Researcher: The target is ATP-dependent Clp protease adapter protein ClpS 2, from Frankliniella fusca.

Target sequence: MAPAAKTHKAVLQVLQSAKPKLRKAILDNSDRALVYAICEICDNLLRGNIPISESHKVKLRRHRDTIRQLAQRGEGWQVKKKTLEQTGGSFLPLLLTAVASVLPSLFQ

Starting minibinder: MSVVAFLLKLLGPKFAKKFFELVSKAVGGEDSEFEKFAEEIEEIIDNEEEWEKEIEKWAEILKPKLSREELVELFSEVLDN

Predicted structure:
Amino acid sequence: MAPAAKTHKAVLQVLQSAKPKLRKAILDNSDRALVYAICEICDNLLRGNIPISESHKVKLRRHRDTIRQLAQRGEGWQVKKKTLEQTGGSFLPLLLTAVASVLPSLFQ
Amino acid sequence: MSVVAFLLKLLGPKFAKKFFELVSKAVGGEDSEFEKFAEEIEEIIDNEEEWEKEIEKWAEILKPKLSREELVELFSEVLDN
Repeated sequence: MAPAAKTHKAVLQVLQSAKPKLRKAILDNSDRALVYAICEICDNLLRGNIPISESHKVKLRRHRDTIRQLAQRGEGWQVKKKTLEQTGGSFLPLLLTAVASVLPSLFQ
Repeated sequence: MSVVAFLLKLLGPKFAKKFFELVSKAVGGEDSEFEKFAEEIEEIIDNEEEWEKEIEKWAEILKPKLSREELVELFSEVLDN
């Protein structure tokens, strides 16, 4: 595993539990790699590659439009970053908790 | 590179200065090494290699003194002030 990928996993762990001001600060300063890591999770979730619980699926439905925008192909990383900034990443604690419950290696 | 170093580099030198000022109060008191580093940050920010090296050094010094949860709380406290 590349060192940058390990560091981004640790940052995702922080985003999972961060308070809104810290989460916004991290997202406002996020680089291309971090943005794409979040987008890849969204894409894999929509493709059914991450078998999250039904409880989490129900809770994530209210964020479906944001998750779809992040997974959408053909958009540059700066557009994806704006989407994250506009929402404040409010869906991230739920998304990352749901994914980590079935893919604990995401944070290793 | 530690997550602390990564976040400090990501959030920038103004954030890092405030962070180490709070750390000095939490860990080392008024004359701590962390407060001196906070004062020096503005002098090294124009040299990217020195900046990255110093942030990594001081993050490693800090790592055994505070848990990750305590460090995340200090990050949040900087933003609240």

Modeller: All the structures and binding effects here are computed predictions, not measurements.

Researcher: The first trial is Met1Glu + Arg68Leu + Ser76Asn. The binder's Met1 grazes target Thr7, its Arg68 hydrogen-bonds to target Gln13, and its Ser76 brushes target Lys19 and Leu22. What happens?

Modeller: The variant is predicted to bind more tightly and becomes the parent sequence. Glu1 still only grazes Thr7, Leu68 rests against Gln13, and Asn76 lies against Lys19 and hydrogen-bonds to the target backbone at Ser17 and Lys19. Binder Leu10 loses target Ile26, and binder Glu73 loses its salt bridge to Lys19. The backbone bonds may help, but no edit can be credited separately.

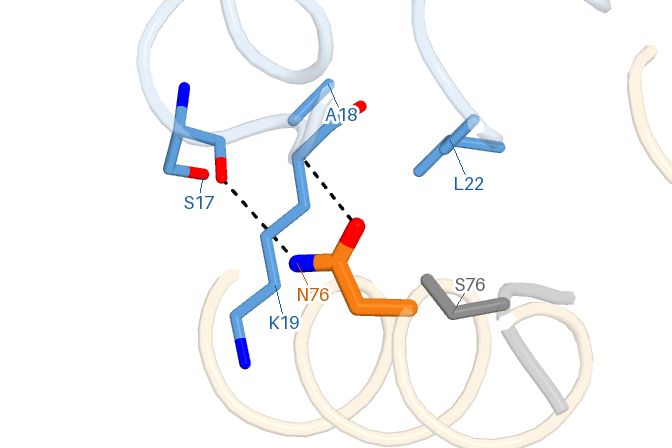
Ser76Asn near target Ser17, Ala18, Lys19 and Leu22, with the old side chain gray, the new one orange and target residues blue. Dashes in these pictures mark polar contacts in a single prediction; some don't hold up in repeat predictions, and the text doesn't count them.

Researcher: What about Asn76Asp, replacing the amide that bonds to the target backbone at Ser17 and Lys19?

Modeller: Predicted affinity is about the same, and the parent sequence keeps Asn. Asp76 retains the Lys19 backbone bond, loses the one to Ser17, and touches target Lys19 and Leu22. Its similar shape and ability to accept hydrogen bonds probably let it stand in.

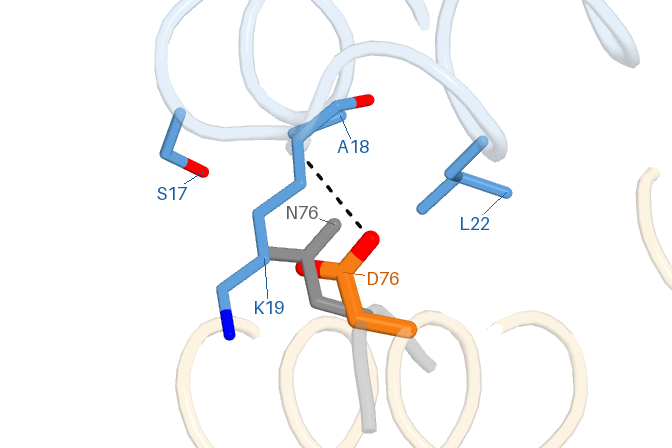
Asn76Asp beside target Ser17, Ala18, Lys19 and Leu22.

Researcher: Leu79, in the binder's fifth helix, contacts target Lys21 and Leu22, and its backbone hydrogen-bonds to Lys21. How does Leu79Met fare?

Modeller: The modelled interface improves, and Met79 is carried forward. The backbone bond goes, but the side chain reaches target Ala25 as well as Lys21 and Leu22. A flexible, unbranched chain may settle more easily along this largely nonpolar stretch of helix.

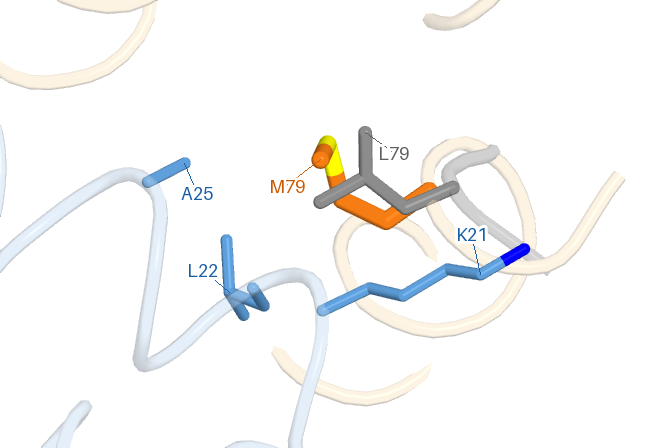
Leu79Met with target Lys21, Leu22 and Ala25.

Researcher: And Met79Asp, at that same spot against target Lys21, Leu22 and Ala25?

Modeller: It is predicted to bind more weakly, so Met stays. Asp79 touches only Lys21. An opposite charge beside the lysine apparently cannot make up for leaving Leu22 and Ala25.

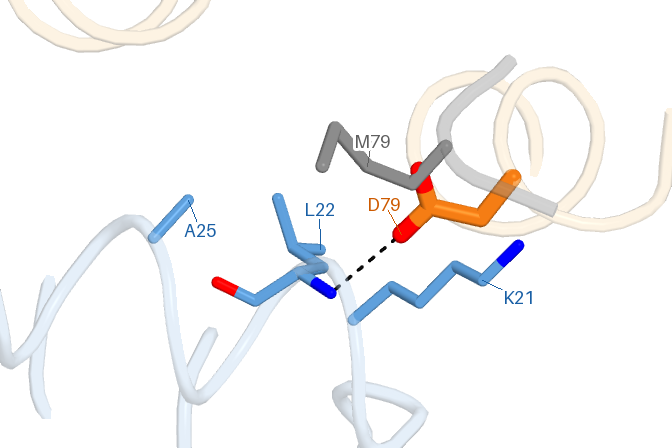
Met79Asp with target Lys21, Leu22 and Ala25.

Researcher: Next is Leu10Glu + Leu11Ile + Asn76Gln. In the binder's first helix, Leu10 meets target Asn29 and Leu11 meets target Ala25. Asn76 lies against target Ala18 and Lys19, bonding to the latter's backbone.

Modeller: Predicted affinity is far lower, and the edits are dropped. The binder has no reliable placement, so there are no new contacts to interpret. An added charge, altered branching or a longer amide could each be responsible.

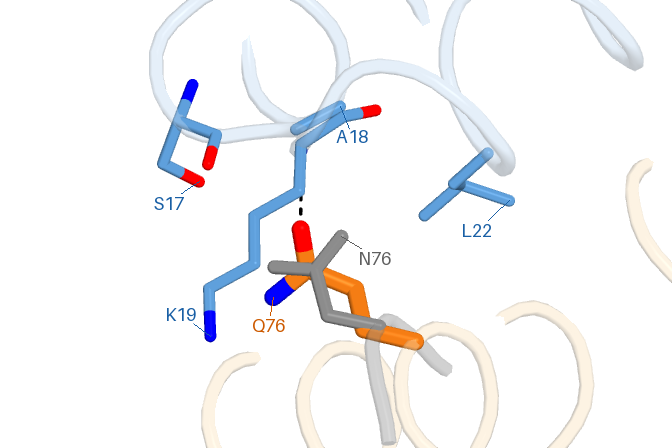
Asn76Gln near target Ser17, Ala18, Lys19 and Leu22.

Researcher: Binder Leu68 rests against target Gln13. What does Leu68Tyr do?

Modeller: That edit is computed to be unfavorable, and Leu is retained. Tyr68 touches target Gln13 and Val14 and hydrogen-bonds to the Val14 backbone, but binder Val72 loses target Val14 and Ser17. The ring seems to gain its contacts at the expense of its neighbor one turn along the helix.

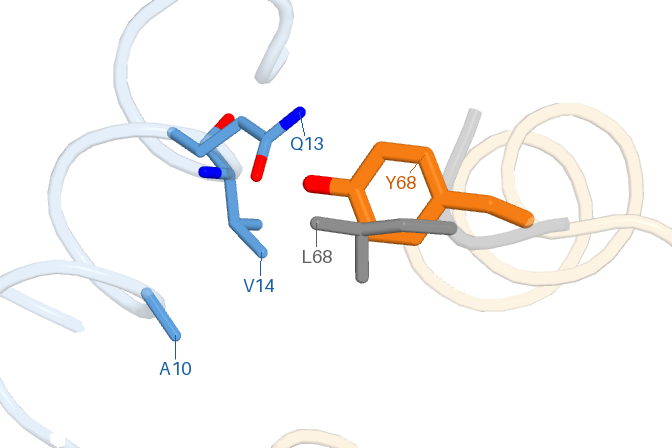
Leu68Tyr beside target Ala10, Gln13 and Val14.

Researcher: How about Leu10Phe alone, where the binder's leucine meets target Asn29?

Modeller: The variant is predicted to bind far worse and is set aside. Its position on the target becomes uncertain. Both residues are hydrophobic, so the rigid ring's size or shape may be the difficulty.

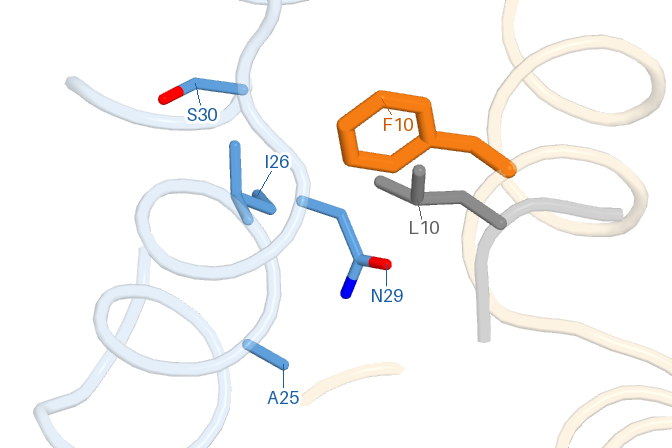
Leu10Phe near target Ala25, Ile26, Asn29 and Ser30.

Researcher: Val3, in the binder's first helix, sits against target Ala10 and Val11. What follows from Val3Arg?

Modeller: The modelled interface deteriorates sharply, so Val stays. No dependable bound arrangement emerges. A long, positively charged side chain is probably a poor match for these small nonpolar target residues.

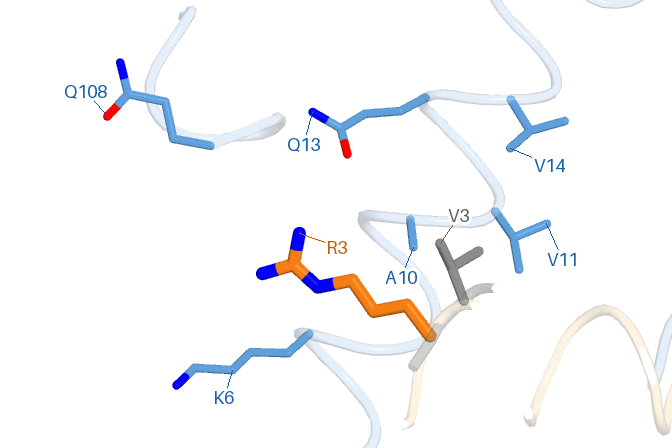
Val3Arg with nearby target residues, including Lys6, Ala10, Val11 and Val14.

Researcher: Then comes Leu10Arg + Val72Ile + Phe75Arg. In the parent sequence, Leu10 touches target Asn29, Val72 touches target Val14 and Ser17, and Phe75 touches target Leu22.

Modeller: Together they are computed to be strongly unfavorable, and none is kept. The prediction cannot place the binder with confidence. Putting arginines on a hydrophobic face, opposite an already lysine-rich target, is a plausible cause, though the individual effects are unresolved.

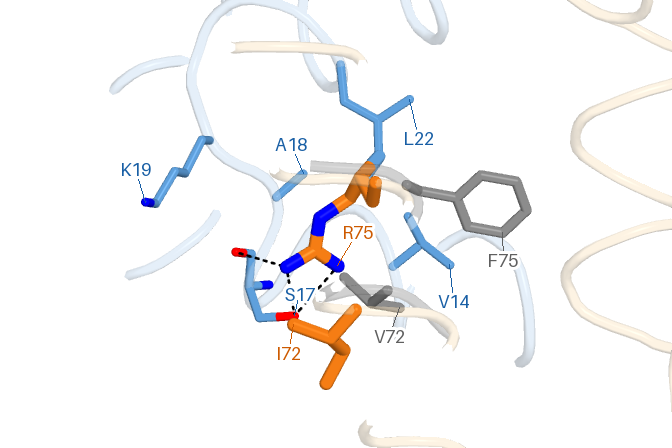
Val72Ile and Phe75Arg near target Val14, Ser17, Ala18, Lys19 and Leu22.

Researcher: What of Val3Lys + Leu68Phe + Phe75Leu? Val3 contacts target Ala10 and Val11, Leu68 target Gln13, and Phe75 target Leu22.

Modeller: This combination is predicted to bind much more weakly, leaving the parent sequence unchanged. Lys3 keeps only Ala10, Phe68 touches Gln13 and target Val14, and Leu75 still meets Leu22. Binder Glu1 loses a backbone hydrogen bond to target Thr7, while binder Leu7 and Leu11 lose target Ile26 and Ala25, respectively. The first helix seems to loosen. That would fit a dislike of charge at position 3, but Lys3 is not tested alone.

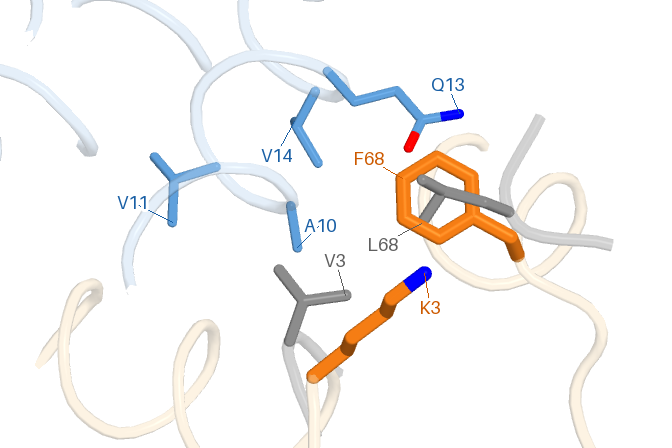
Leu68Phe and Val3Lys beside target Ala10, Val11, Gln13 and Val14.

Researcher: And Leu11Lys, changing the binder residue that lies against target Ala25?

Modeller: Predicted affinity falls a long way, and Leu is kept. The binder has no well-defined position in the model. Lysine may be costly here because alanine offers nothing to balance a partly buried charge.

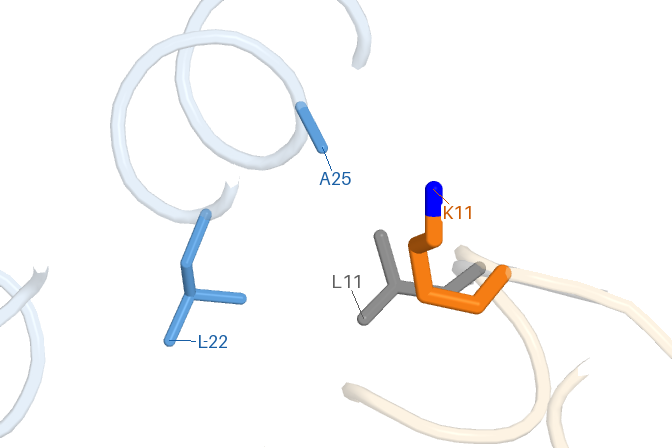
Leu11Lys near target Leu22 and Ala25.

Researcher: Back to binder Asn76, which touches target Ala18 and Lys19 and bonds to the Lys19 backbone. How does Asn76Leu compare?

Modeller: It is predicted to bind far worse, so Asn remains. The modelled complex is too uncertain to supply contacts. Leucine is close to asparagine in size but has no side-chain hydrogen-bonding group, which suggests that this target loop needs a polar partner.

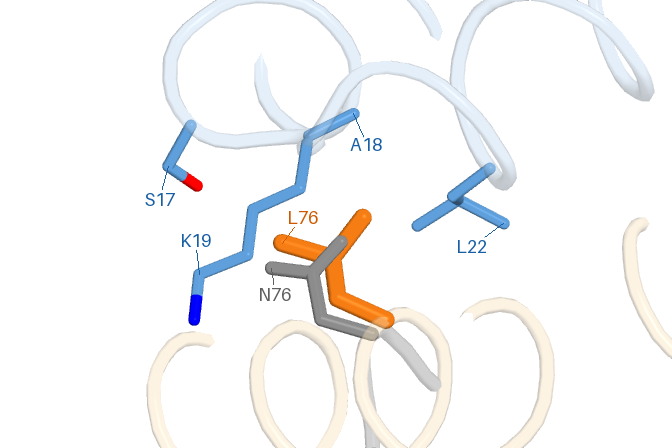
Asn76Leu laid onto the earlier design's pose, beside target Ser17, Ala18, Lys19 and Leu22.

Researcher: The next trial is Phe6Leu + Met79Ile + Asp80Asn. Binder Phe6 touches target Thr7 and Val11, Met79 spans target Lys21, Leu22 and Ala25, and Asp80 skims target Lys19 and Lys21.

Modeller: The edits are computed to be highly unfavorable and are discarded. No trustworthy binding arrangement is found. They remove a ring, a flexible chain and a negative charge at once, and this trial cannot say which matters.

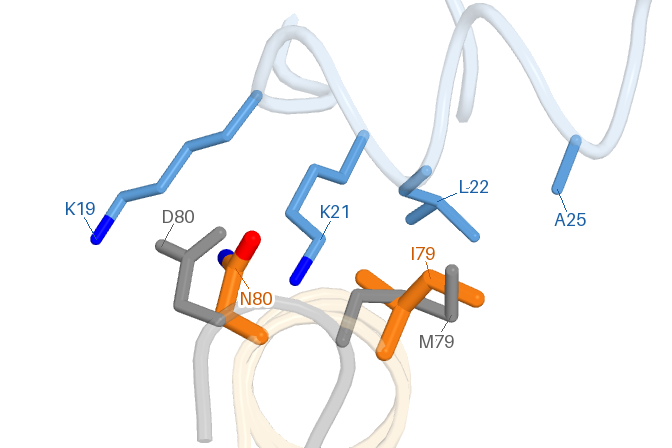
Met79Ile and Asp80Asn near target Lys19, Lys21, Leu22 and Ala25.

Researcher: What about Asp80Arg, given the aspartate's slight contact with target Lys19 and Lys21?

Modeller: Predicted affinity is lower, and Asp stays. Arg80 only brushes Lys21. Charges act at a distance, so the edit may turn attraction to those lysines into repulsion even with little direct contact.

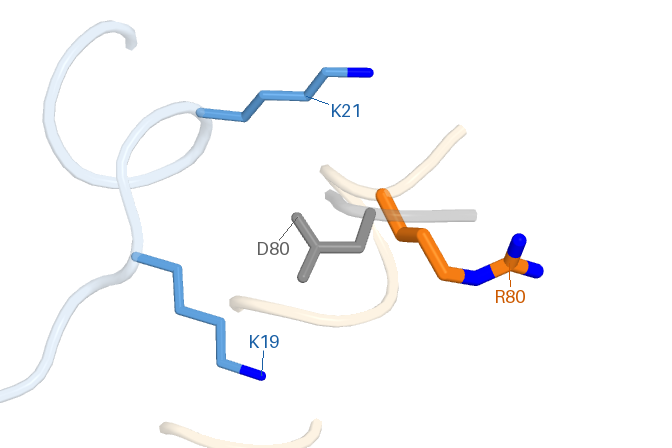
Asp80Arg near target Lys19 and Lys21.

Researcher: Now Asn76Thr, again replacing the residue that lies against target Ala18 and Lys19 and bonds to the Lys19 backbone.

Modeller: The modelled interface deteriorates greatly, and the parent sequence stands. Thr76 touches Lys19 without the hydrogen bond or the Ala18 contact, and binder Val3 loses target Val11. Polarity alone seems insufficient: Asn and Asp can reach the backbone, whereas threonine's hydroxyl probably falls short.

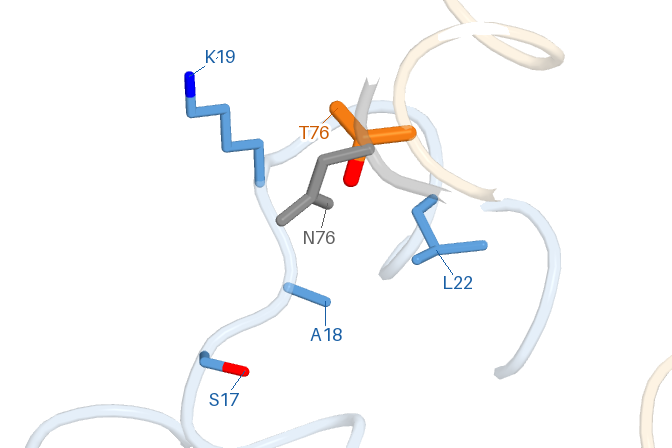
Asn76Thr beside target Ser17, Ala18, Lys19 and Leu22.

Researcher: Binder Val72 rests on target Val14 and Ser17. What happens with Val72Thr?

Modeller: It is predicted to bind better, and Thr72 enters the parent sequence. It keeps both contacts, and binder Leu68 now reaches Val14 too. Threonine preserves valine's shape while adding a hydroxyl, which may suit the polar surroundings of Ser17, although no new hydrogen bond appears.

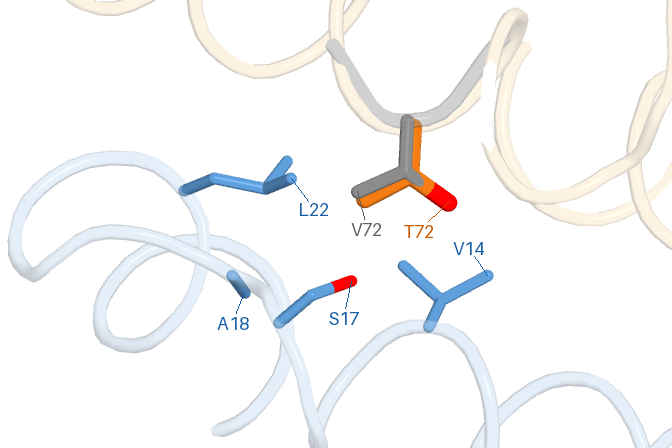
Val72Thr with target Val14, Ser17, Ala18 and Leu22.

Researcher: And Met79Ile by itself, where methionine spans target Lys21, Leu22 and Ala25?

Modeller: That is predicted to bind much more weakly, so Met remains. Ile79 keeps Lys21 and Leu22 but misses Ala25. Binder Thr72 loses target Val14, and binder Asn76 gains a Leu22 contact but loses a bond to the target backbone at Ser17. Branching next to the backbone may shift the helix. With Ile faring so poorly and Leu trailing Met, shape appears to matter as well as hydrophobicity.

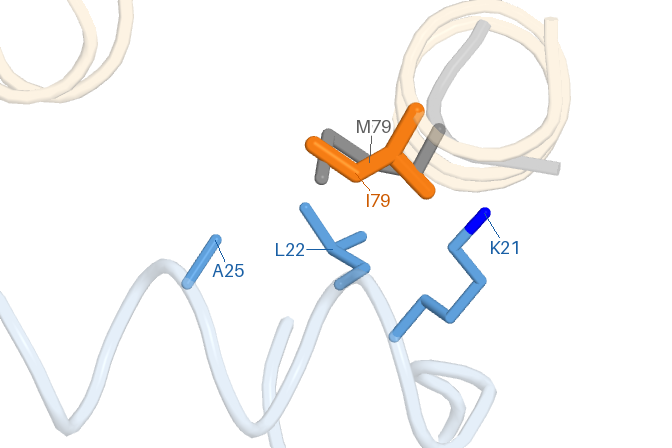
Met79Ile with target Lys21, Leu22 and Ala25.

Researcher: Phe15, in the binder's second helix, has no consistent contact with the target. What does Phe15Lys do?

Modeller: Predicted affinity is higher, and the edit is carried forward. Lys15 has no consistent target contact either. However, binder Phe6 trades target Thr7 for Asn29, and binder Leu10 gains target Ala25 and Ile26. The effect is presumably indirect, perhaps a reseating of the first helix, and the contacts do not show its cause.

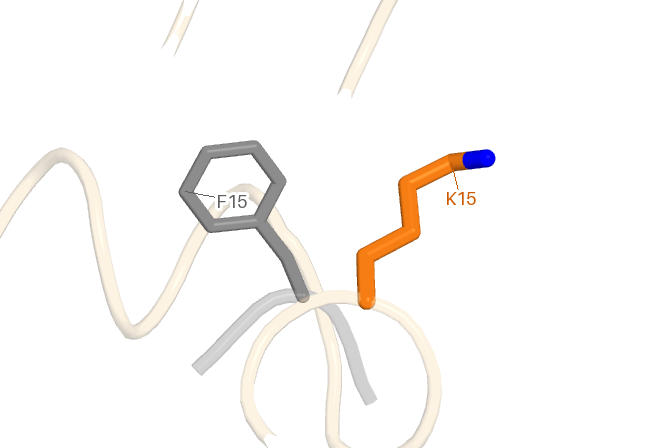
Phe15Lys, with no target residue close enough to be drawn.

Researcher: How about Glu1Pro + Leu10Tyr + Phe75Gln? The backbone of binder Glu1 hydrogen-bonds to target Thr7, Leu10 lies against target Ala25 and Ile26, and Phe75 against target Leu22.

Modeller: The variant is predicted to bind far worse and is not adopted. Its placement is unreliable. A ring at position 10 echoes Leu10Phe, but the proline or the loss of Phe75's nonpolar surface could equally contribute.

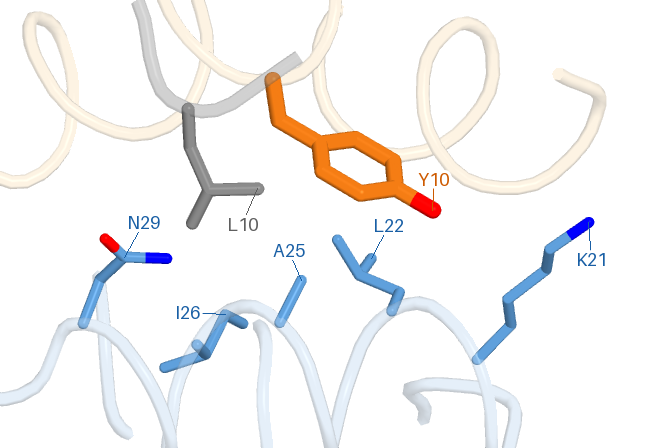
Leu10Tyr near target Lys21, Leu22, Ala25, Ile26 and Asn29.

Researcher: Which design is best overall?

Modeller: The one carrying Met1Glu + Phe15Lys + Arg68Leu + Val72Thr + Ser76Asn + Leu79Met. It is predicted to bind far more tightly than the starting design, with a confidently modelled interface.

Final sequence: ESVVAFLLKLLGPKKAKKFFELVSKAVGGEDSEFEKFAEEIEEIIDNEEEWEKEIEKWAEILKPKLSLEELTELFNEVMDN

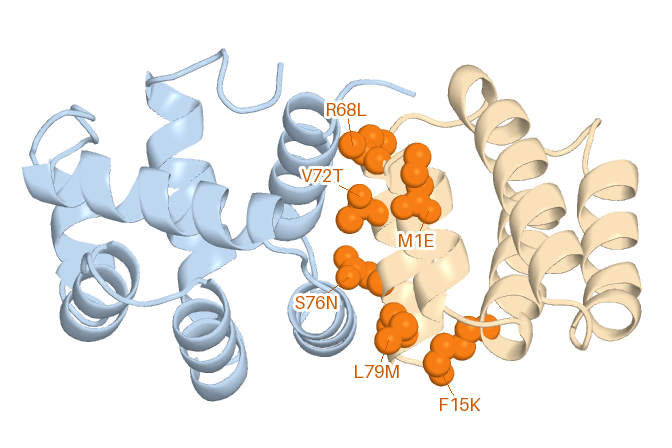
The whole final complex, with the target pale blue, the binder pale orange and side chains that differ from the start as orange spheres.

Researcher: So what does this target want from a binder?

Modeller: The predictions favor two largely nonpolar helices laid against the target's helices. In the binder's first helix, that means small Val3 against target Ala10 and Val11, and leucine at position 10 against target Ala25 and Ile26, with Leu11 retained beside it. Binder Phe6 meets target Val11 and Asn29, and binder Leu7 meets target Val14 and Ile26, though neither is tested alone.

In the fifth helix, they favor leucine at 68 against target Ala10, Gln13 and Val14, compact threonine at 72 by target Ser17, and flexible methionine at 79 against target Lys21 and Leu22. Phe75 also covers Leu22, but is only ever changed in combination. The key polar position is 76, where Asn, or about equally Asp, hydrogen-bonds to the backbone of the target's Lys19 loop. Asp is preferred to Arg at 80, near the target lysines, and Lys to Phe at 15, away from the interface.

They disfavor positive charge at binder positions 3 and 11, aromatic rings at 10 and 68, Leu or Thr at 76, and Asp or Ile at 79.